The target is a MerR family transcriptional regulator from Cytophagia, and the sequence may cover only one of its domains.

Target: MKDDSHKLYYNINEAAARYGFDASKLRYWESVFPMLKPEKRGGDRIYTLADLEILDEIVYLVEHKKHKLSAARQIMESDRSQRSKIKRAIQQLEVVKRYLQDVKELLK

The binder is an antibody Fv, with heavy chain HC and light chain LC. Every residue marked HC or LC belongs to the binder and every other residue to the target. Numbers run sequentially along each chain.

Starting design: VH: EVQLQQSGPELVKPGASVKISCKASGYTFTESDMNWVKQSPEKSLEWIGEMDPKNGETTYNQNFKAKATLTVDQSSSTAYMQLKSLTSEDSAVYYCAREPNRFGGKYIFAMDVWGTGTTVTVSS VL: DIQMTQSPASLSASVGATVTITCRTSENVGRFLAWYQQRQGKSPQLLVYATSNLADGVPSRFSGSGSGTQYSLKINSLQSEDVARYYCQHSFRGPLTFGGGTQLEIK

Predicted complex (target, then binder):
């Protein structure tokens, strides 16, 4: 099922080849999409599985949905900002919940 | 539970038009694209097009641009497909199918829930 | 348009067998390949998305694999309820297209 998924890291050529692209396209996309930030180690770009998920999203929005690059970037930035706000709100509610539980225990 | 309930079967004459409905429930209607698919009597599947229900934007398969019109009513969470100038070649089962967006979830790049199907029979 | 060549067109196998359905694409579609199951008289149901991810509720005896232009759906330990028509579909670019389908029967 996931024999290739044992591979945790991809260089830029391997990442591009997954879609039939040249590496130059991915280098350009790195400059356009702030969330696409593969780590550089010894001058080589290292794409993780998380970086590949971001690439899949970009490819889907640009190639399948036909968004222009700037629109695709805005969609991805908005989605990530929304998820971050929701995550912080949940964390704050968890903190309030624990505080109220602690107060309830002290008032016994 | 996510459900796509389609309108019932249609028996129509050549040259007529039909409008098929697809009522969505169990999810936020505007957070997924709606696709339409034709299944011929020979069981082949053809993608007709998709609609973004947030803004009404559509993308059509070139083969269906003159045949199909996709619309949406956000207030009733209902997608519609009108087929016009019907011929016997249009006799088929038509499905609506949901394509989830990343927003609020993950992209799956596929149609994860299909409607109940609407049989259109064009006869003279 | 990306052409999807699915094989075999039909197959028959015994309960417990392992079967493989293949889908060849006319160009690289990356991970954007899905598999659907359609039982007699029913709507299609998603089995596999993004080449190898099982949809919710799909038994683990189903698996998807492939890359580039060659993709496969494998069914281990075939069960009688697996009698259905199976389709591959890409969502990479251009109009979405489906394979011609594979009819699976028991014995």
């Amino acid at each position: 099922m996931k024999d290739d998924s044992h591979k945790l890291y991809y260089n830029i050529n391997e990442a591009a080849a997954r879609y039939g692209f040249d590496a130059s396209k991915l280098r350009y996309w790195e400059s356009v999409f702030p969330m696409l930030k593969p780590e550089k180690r010894g001058g080589d770009r290292i794409y993780t599985l998380a970086d590949l998920e971001i690439l899949d999203e970009i490819v889907y929005l640009v190639e399948h949905k036909k968004h222009k690059l700037s629109a695709a970037r805005q969609i991805m930035e908005s989605d990530r900002s929304q998820r971050s706000k929701i995550k912080r709100a949940i964390q704050q509610l968890e903190v309030v919940k624990r505080y109220l539980q602690d107060v309830k225990e002290l008032l016994k | 539970e996510v459900q796509l309930q389609q309108s019932g079967p249609e028996l129509v004459k050549p040259g007529a038009s039909v409008k098929i409905s697809c009522k969505a429930s169990g999810y936020t209607f505007t957070e997924s694209d709606m696709n339409w698919v034709k299944q011929s009597p020979e069981k082949s599947l053809e993608w007709i097009g998709e609609m973004d229900p947030k803004n009404g934007e559509t993308t059509y398969n070139q083969n269906f641009k003159a045949k199909a019109t996709l619309t949406v009513d956000q207030s009733s969470s209902t997608a519609y497909m009108q087929l016009k100038s019907l011929t016997s070649e249009d006799s088929a089962v038509y499905y609506c199918a949901r394509e989830p967006n990343r927003f609020g979830g993950k992209y799956i790049f596929a149609m994860d829930v299909w409607g109940t199907g609407t049989t259109v029979t064009v006869s003279s | 348009d990306i052409q999807m060549t699915q094989s075999p067109a039909s197959l028959s196998a015994s309960v417990g067998a392992t079967v493989t359905i293949t889908c060849r694409t006319s160009e690289n579609v990356g991970r954007f390949l899905a598999w659907y199951q359609q039982r007699q008289g029913k709507s299609p149901q998603l089995l596999v998305y993004a080449t190898s991810n099982l949809a919710d509720g799909v038994p683990s005896r189903f698996s998807g694999s492939g890359s580039g232009t060659q993709y496969s759906l494998k069914i281990n330990s075939l069960q009688s309820e697996d009698v259905a028509r199976y389709y591959c579909q890409h969502s990479f670019r251009g109009p979405l297209t489906f394979g011609g389908g594979t009819q699976l029967e028991i014995k």

Structures and binding outcomes alike are computed here, and no experiment stands behind any of them.

The starting design sits on helices of the target, around Tyr60 to Lys65. HC Asp33, Glu50 and Glu99 all form salt bridges with Lys65, and HC Glu99 also hydrogen-bonds to Tyr60 and His64. HC Phe103, Tyr107 and Phe109 pack along the helices, while HC Arg102 pairs with Asp79. On the light chain, Phe32 packs among Tyr19, Asp56, Val59 and Tyr60, Arg31 pairs with Asp56 but lies close to Arg18, and Arg93 pairs with Glu63. This is the first working design; each round's swaps are tried on the working design of the moment.

Q: Round one swaps HC Asp33→Glu in CDR-H1 and HC Gly104→Leu in CDR-H3. What happens to predicted binding?

A: It is reduced, so the working design stays. Glu33 keeps the salt bridge with Lys65 and also packs on it, while position 104 has no steady target contact before or after. The contacts don't explain the loss.

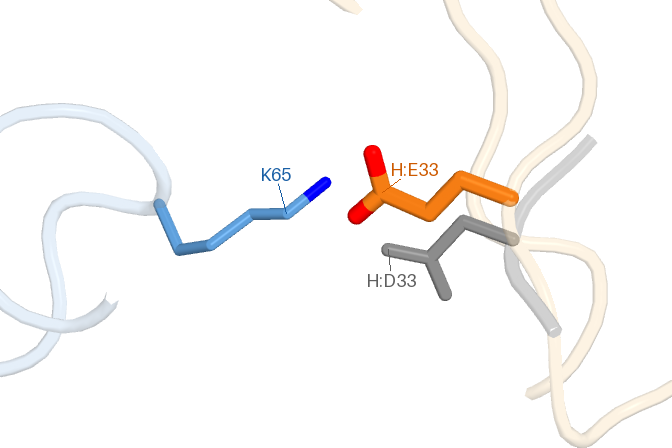
Close-up of HC Asp33→Glu, with the old side chain in gray, the new one in orange and the target's Lys65 in blue. Only one of the repeated predictions is pictured each time, with dashes for its possible hydrogen bonds; some don't hold up in repeat predictions, and the text doesn't count them.

Q: Round two swaps HC Tyr107→Ser in CDR-H3 and LC Ser52→Thr in CDR-L2. Does the modelled interaction change?

A: It is essentially unchanged, and the working design stays. Tyr107 packs on Glu57, Tyr60 and Leu61; the much smaller Ser107 keeps only Glu57. LC position 52 has no steady contact either way. HC Trp47 and Glu50 gain contacts with His64, and HC Glu99 packs on Tyr60, which may offset what the tyrosine gives up.

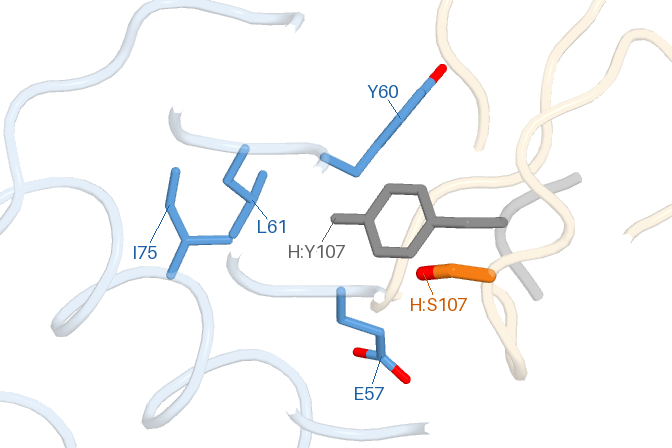
Close-up of HC Tyr107→Ser, with the target's Glu57, Tyr60, Leu61 and Ile75.

Q: Round three swaps HC Lys54→Glu in CDR-H2 and LC Ser91→Thr in CDR-L3. Which way does predicted affinity go?

A: Neither way, so the working design stays. HC position 54 has no steady target contact as lysine or as glutamate, so its reversed charge has no visible partner. Ser91 only brushes Tyr60 and His64, whereas the backbone of Thr91 hydrogen-bonds to His64. HC Glu50 gains a hydrogen bond to His64 too, yet these additions bring no predicted gain.

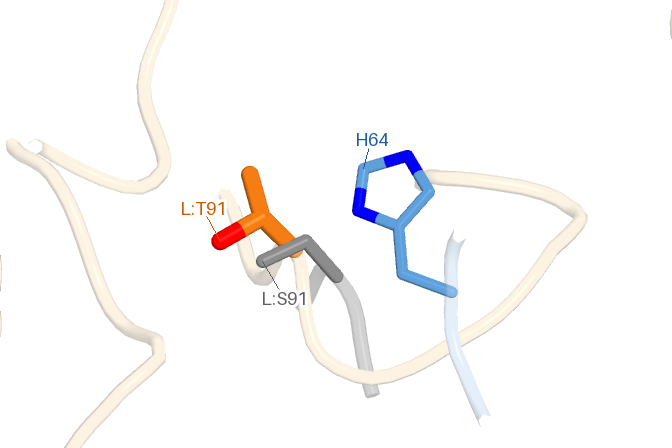
Close-up of LC Ser91→Thr, with the target's His64.

Q: Round four swaps LC Gly30→Ser in CDR-L1 and LC Ser52→Leu in CDR-L2. Is the pair expected to help?

A: It is expected to hurt, and the working design stays. Both new residues make contacts: the Ser30 side chain hydrogen-bonds to the backbone of Arg18 and packs on Tyr19, and Leu52 packs on Lys2. Meanwhile LC Asn28 loses its hydrogen bond to the backbone of Ala17, and LC Arg31 loses its salt bridge with Asp56. Those losses probably outweigh the gains.

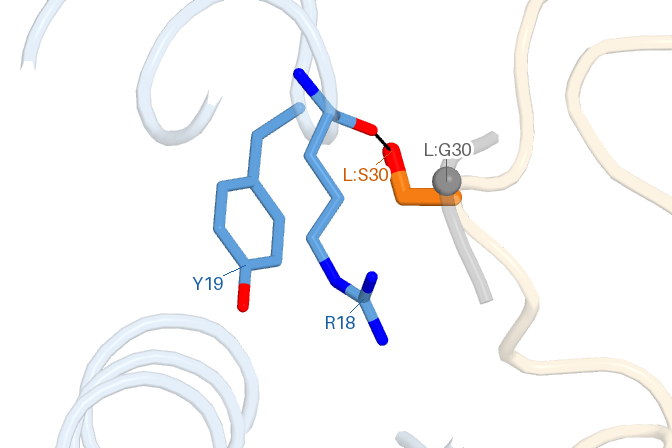
Close-up of LC Gly30→Ser, with the target's Arg18 and Tyr19.

Q: Round five swaps HC Glu50→Phe in CDR-H2 and LC Ser52→Ile in CDR-L2. How does the design fare?

A: Predicted affinity decreases, and the working design stays. Glu50 forms a salt bridge with Lys65; Phe50 packs on His64 and Lys65 but has no charge to offer the lysine, a likely part of the loss. Ile52 finds no steady contact.

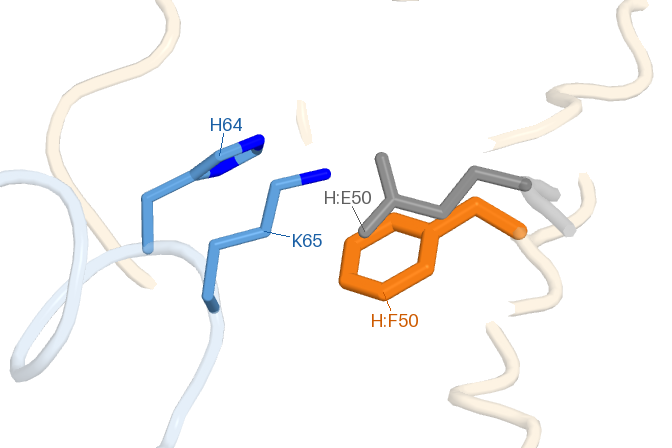
Close-up of HC Glu50→Phe, with the target's His64 and Lys65.

Q: Round six swaps HC Asp33→Asn in CDR-H1 and LC Phe32→Met in CDR-L1. What is the effect?

A: Predicted binding holds level, and the working design stays. Asn33 gives up the salt bridge with Lys65 for a hydrogen bond to Tyr60. Met32 still packs on Asp56 and Val59 but no longer on Tyr19 or Tyr60. The salt bridges of HC Glu99 with Lys65 and LC Arg31 with Asp56 also go, while HC Glu50 gains a hydrogen bond to His64. Why so much loss costs nothing is unclear from the contacts.

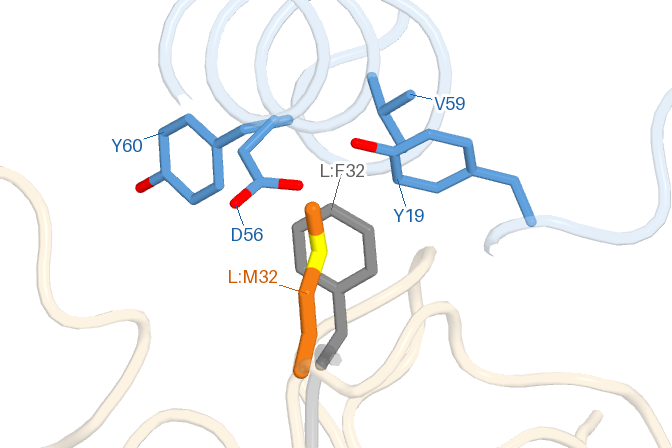
Close-up of LC Phe32→Met, with the target's Tyr19, Asp56, Val59 and Tyr60.

Q: Round seven swaps HC Ile108→Lys in CDR-H3 and LC Arg31→Ile in CDR-L1. Does the modelled interaction get stronger or weaker?

A: Stronger, and this becomes the working design. Ile108 has no steady contact, whereas Lys108 forms salt bridges with Glu53 and Glu57, a good charge match for an acidic patch. Arg31 trades its salt bridge with Asp56, and its crowding against the like-charged Arg18, for simple packing of Ile31 on Asp56. HC Phe103 now packs on Glu57, Tyr60 and Leu61, as HC Tyr107 lets go of Glu57 and Tyr60. The two swaps can't be credited separately.

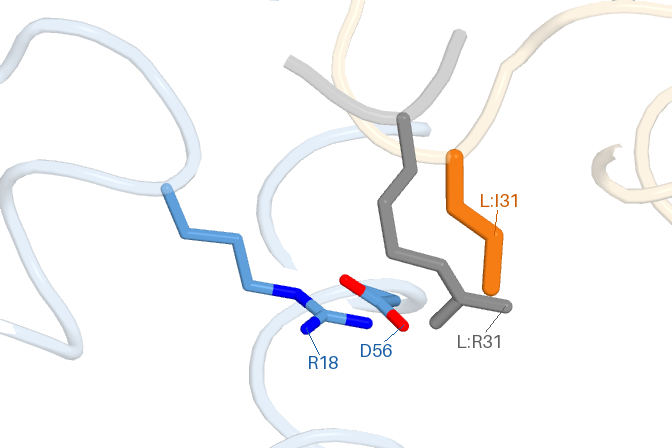
Close-up of LC Arg31→Ile, with the target's Arg18 and Asp56.

Q: Round eight swaps LC Val29→Ile in CDR-L1 and LC Ser91→Thr in CDR-L3. Where does predicted binding go?

A: It is improved, and the working design is replaced again. Ile29 only grazes Tyr19, and the backbone of Thr91 hydrogen-bonds to His64, as it does in round three without any gain. Elsewhere HC Glu99 packs on His64 and HC Arg102 hydrogen-bonds to Gln82. These additions fit the improvement but don't show which swap brings it.

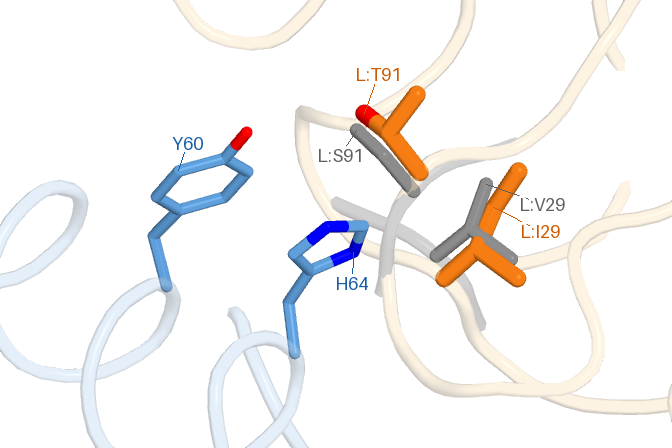
Close-up of LC Ser91→Thr and LC Val29→Ile, with the target's Tyr60 and His64.

Q: Round nine swaps HC Lys108→Tyr in CDR-H3 and LC Ile31→Arg in CDR-L1. What does the model predict?

A: Much weaker binding, so the working design stays. Tyr108 makes no steady contact, and the salt bridges with Glu53 and Glu57 vanish. Arg31 regains its salt bridge with Asp56 but sits against Arg18 again. HC Phe103 loses its packing on Glu57 and Tyr60, which HC Tyr107 takes up, and HC Arg102 loses Gln82. Losing the positive charge at HC 108 is a plausible contributor.

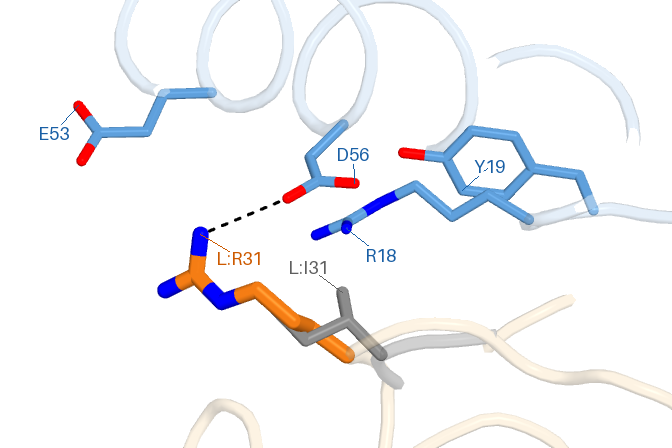
Close-up of LC Ile31→Arg, with the target's Arg18, Tyr19, Glu53 and Asp56.

Q: Round ten swaps LC Ile29→Thr in CDR-L1 and LC Phe92→Trp in CDR-L3. Is this a gain?

A: No, predicted affinity decreases sharply, and the working design stays. Trp92 keeps Val59, Glu63 and a backbone hydrogen bond to His64, but packs on Phe21 instead of Tyr19. Thr29 touches nothing steadily. Across the interface, HC Glu99, Arg102 and Phe103 lose contacts with His64, Gln82 and Asp79. The bulkier tryptophan may disturb the fit.

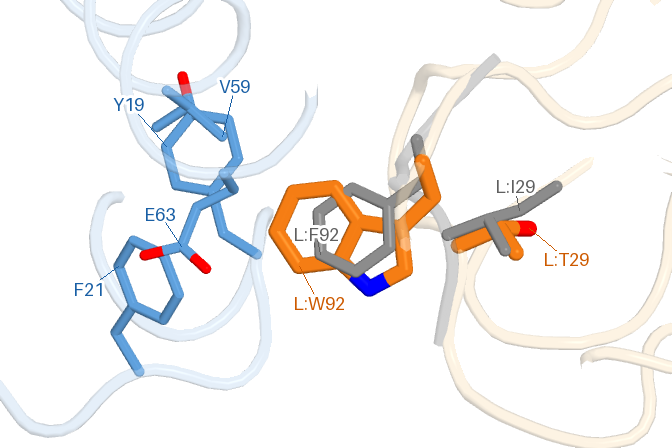
Close-up of LC Phe92→Trp and LC Ile29→Thr, with the target's Tyr19, Phe21, Val59 and Glu63.

Q: Round eleven swaps HC Phe103→Lys in CDR-H3 and LC Leu96→Glu in CDR-L3. How does the pair do?

A: The modelled interaction gets far weaker, and the working design stays. Phe103 packs on Glu57, Tyr60, Leu61, Met76 and Asp79, with a backbone hydrogen bond to Asp79; Lys103 makes only slight contact with Ser78, Asp79 and Gln82. Glu96 still packs on His64 and adds a hydrogen bond to it. Replacing a broad aromatic surface with a flexible charged chain likely accounts for much of the drop.

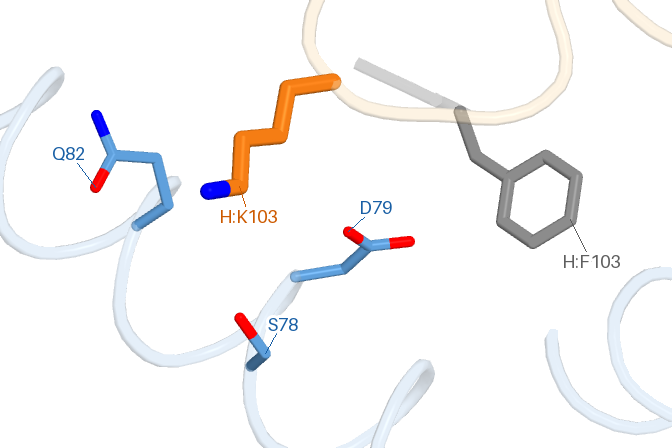
Close-up of HC Phe103→Lys, the old binder laid onto the new pose, with the target's Ser78, Asp79 and Gln82.

Q: Round twelve swaps HC Asp33→Leu in CDR-H1 and HC Phe103→Tyr in CDR-H3. What follows?

A: Predicted binding is greatly reduced, and the working design stays. Leu33 packs on Lys65 but cannot form the salt bridge, and HC Glu99 loses its own bridge to that lysine. Tyr103, though aromatic, packs only on Asp79 and Gln82. Its added polar group may suit the greasy part of this site poorly, but the paired swap leaves that open.

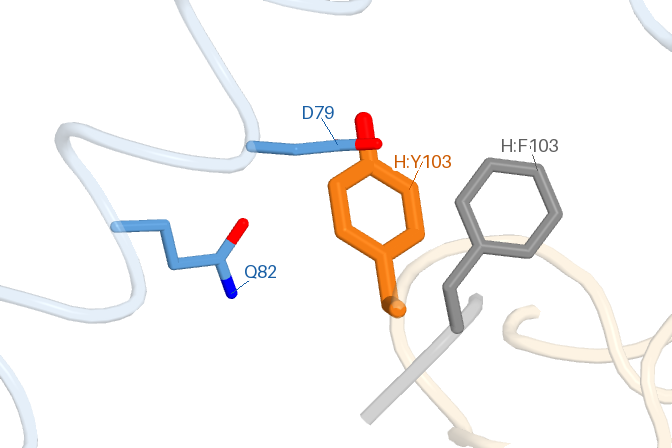
Close-up of HC Phe103→Tyr, the old binder laid onto the new pose, with the target's Asp79 and Gln82.

Q: Round thirteen swaps LC Asn28→Tyr and LC Gly30→Asn, both in CDR-L1. Do they help?

A: They are expected to hurt, and the working design stays. Tyr28 makes only slight contact with Ala17 and Arg18, much as Asn28 does, while Asn30 packs on Arg18 and Tyr19. In exchange, LC Phe92 loses Tyr19, LC Arg93 loses its salt bridge with Glu63, and HC Glu99 loses its packing on His64. The added bulk may be pushing neighbors out of place.

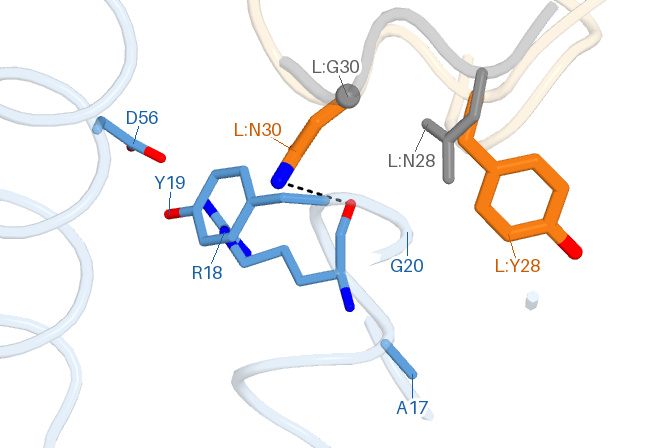
Close-up of LC Asn28→Tyr and LC Gly30→Asn, with the target's Ala17, Arg18, Tyr19, Gly20 and Asp56.

Q: Round fourteen swaps HC Glu99→Asp in CDR-H3 and LC Leu96→Phe in CDR-L3. What is the result?

A: A large predicted loss, and the working design stays. Glu99 reaches Tyr60, His64 and Lys65; the shorter Asp99 only grazes His64. Phe96 still packs on His64. The whole binder shifts, with HC Asp52 taking over a salt bridge to Lys65 as HC Glu50 drops its own, and HC Phe103 leaving Tyr60. The shorter acid probably reaches too little, though Phe96 may share the blame.

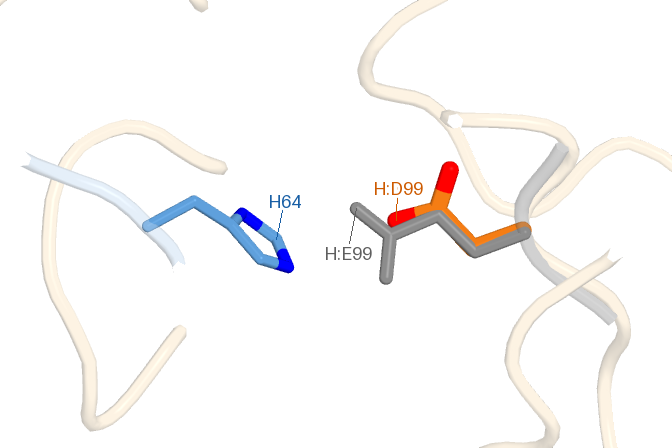
Close-up of HC Glu99→Asp, the old binder laid onto the new pose, with the target's His64.

Q: Round fifteen swaps HC Phe109→Leu in CDR-H3 and LC Phe32→Leu in CDR-L1. Does the interface hold?

A: Predicted binding falls drastically, and the working design stays. HC Phe109 packs on Asp56, Glu57 and Tyr60, and LC Phe32 on Tyr19, Asp56, Val59 and Tyr60. With both cut to leucine, the model no longer settles on a placement it can trust, so the new contacts can't be read. Losing two aromatic surfaces at once is the likely reason.

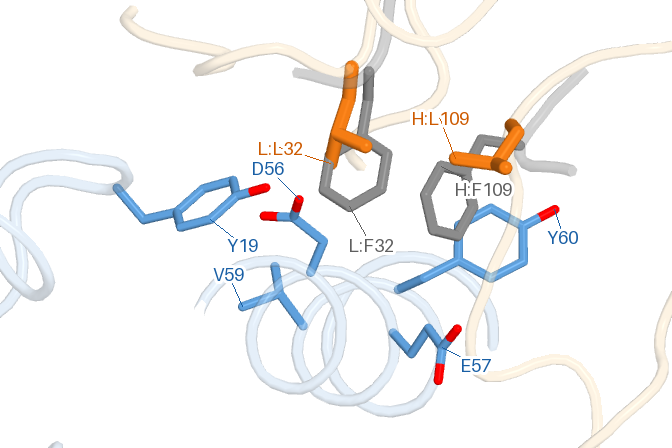
Close-up of LC Phe32→Leu and HC Phe109→Leu, the variant laid onto the earlier design's pose, with the target's Tyr19, Asp56, Glu57, Val59 and Tyr60.

Q: Round sixteen swaps HC Glu99→Leu in CDR-H3 and LC Asn28→Ser in CDR-L1. Which way does predicted affinity move?

A: It increases, and this becomes the working design. Leu99 gives up the polar contacts with Tyr60, His64 and Lys65 and packs on Tyr60 instead. HC Asp52 takes over a salt bridge to Lys65, and HC Glu50 moves from Lys65 to pack on His64. Ser28 makes only slight contact, as Asn28 does, while the backbone of LC Ile31 hydrogen-bonds to Tyr19. Greasy packing on Tyr60 may repay the lost charge because other acids still hold Lys65.

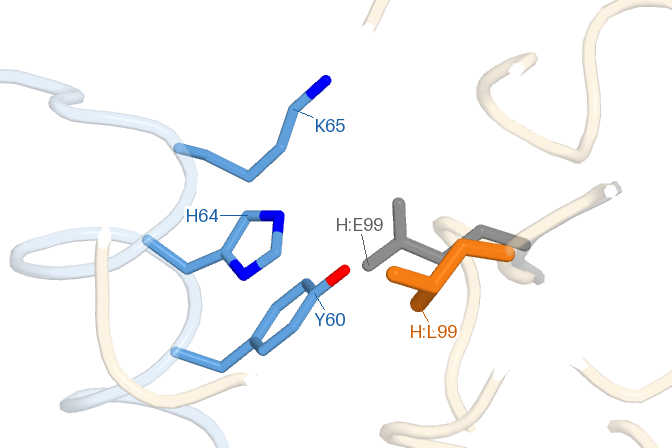
Close-up of HC Glu99→Leu, with the target's Tyr60, His64 and Lys65.

Q: Round seventeen swaps LC Phe32→Asn in CDR-L1 and LC Thr91→Gln in CDR-L3. What becomes of the design?

A: The modelled interaction becomes far weaker, and the working design stays. Asn32 only grazes Tyr19, where Phe32 packs on four target residues, and Gln91 loses the backbone hydrogen bond to His64. The binder shifts, and HC Leu99 and Phe103 both leave Tyr60. A small polar side chain is probably a poor filler for that aromatic site.

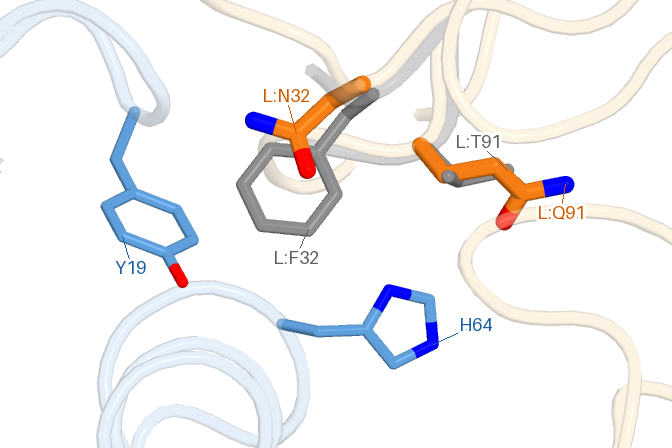
Close-up of LC Phe32→Asn and LC Thr91→Gln, the old binder laid onto the new pose, with the target's Tyr19 and His64.

The best design overall is the one from round sixteen, with predicted binding far stronger than the start. It carries HC Glu99→Leu and Ile108→Lys, and LC Asn28→Ser, Val29→Ile, Arg31→Ile and Ser91→Thr.

Final design: VH: EVQLQQSGPELVKPGASVKISCKASGYTFTESDMNWVKQSPEKSLEWIGEMDPKNGETTYNQNFKAKATLTVDQSSSTAYMQLKSLTSEDSAVYYCARLPNRFGGKYKFAMDVWGTGTTVTVSS VL: DIQMTQSPASLSASVGATVTITCRTSESIGIFLAWYQQRQGKSPQLLVYATSNLADGVPSRFSGSGSGTQYSLKINSLQSEDVARYYCQHTFRGPLTFGGGTQLEIK

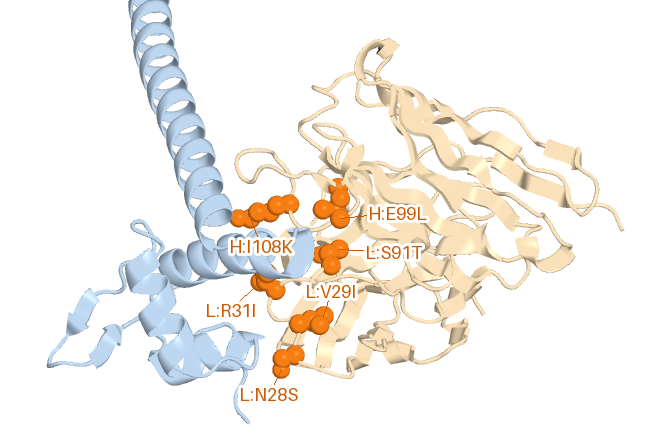
The whole final complex, target in pale blue and binder in pale orange, with the side chains that differ from the start as orange spheres.

Q: What does this target want from a binder?

A: The predictions favor an aromatic core ringed by matched charges. HC Phe103 looks central: lysine and tyrosine there both come with large losses, though each arrives with a partner swap. HC Phe109 and LC Phe32 fill the surface around Asp56 and Tyr60. At LC 32 methionine is tolerated in round six, but leucine and asparagine appear in far weaker pairs. LC Phe92 also seems better left alone than enlarged to tryptophan.

For charge, Lys65 wants acids nearby, from HC Asp33 and Asp52 in the final design, and Glu53 and Glu57 suit a lysine at HC 108. HC 99 favors leucine over glutamate in its one test, while aspartate there accompanies a large loss. LC 31 does better as isoleucine than arginine, but always alongside a matching change at HC 108, so its own share is unknown.

What to avoid, on these predictions, is trimming or polarizing the aromatic core, removing the positive charge at HC 108, and adding bulk at LC 28 and 30. New contacts alone are no guarantee: several weaker variants gain some while losing others elsewhere.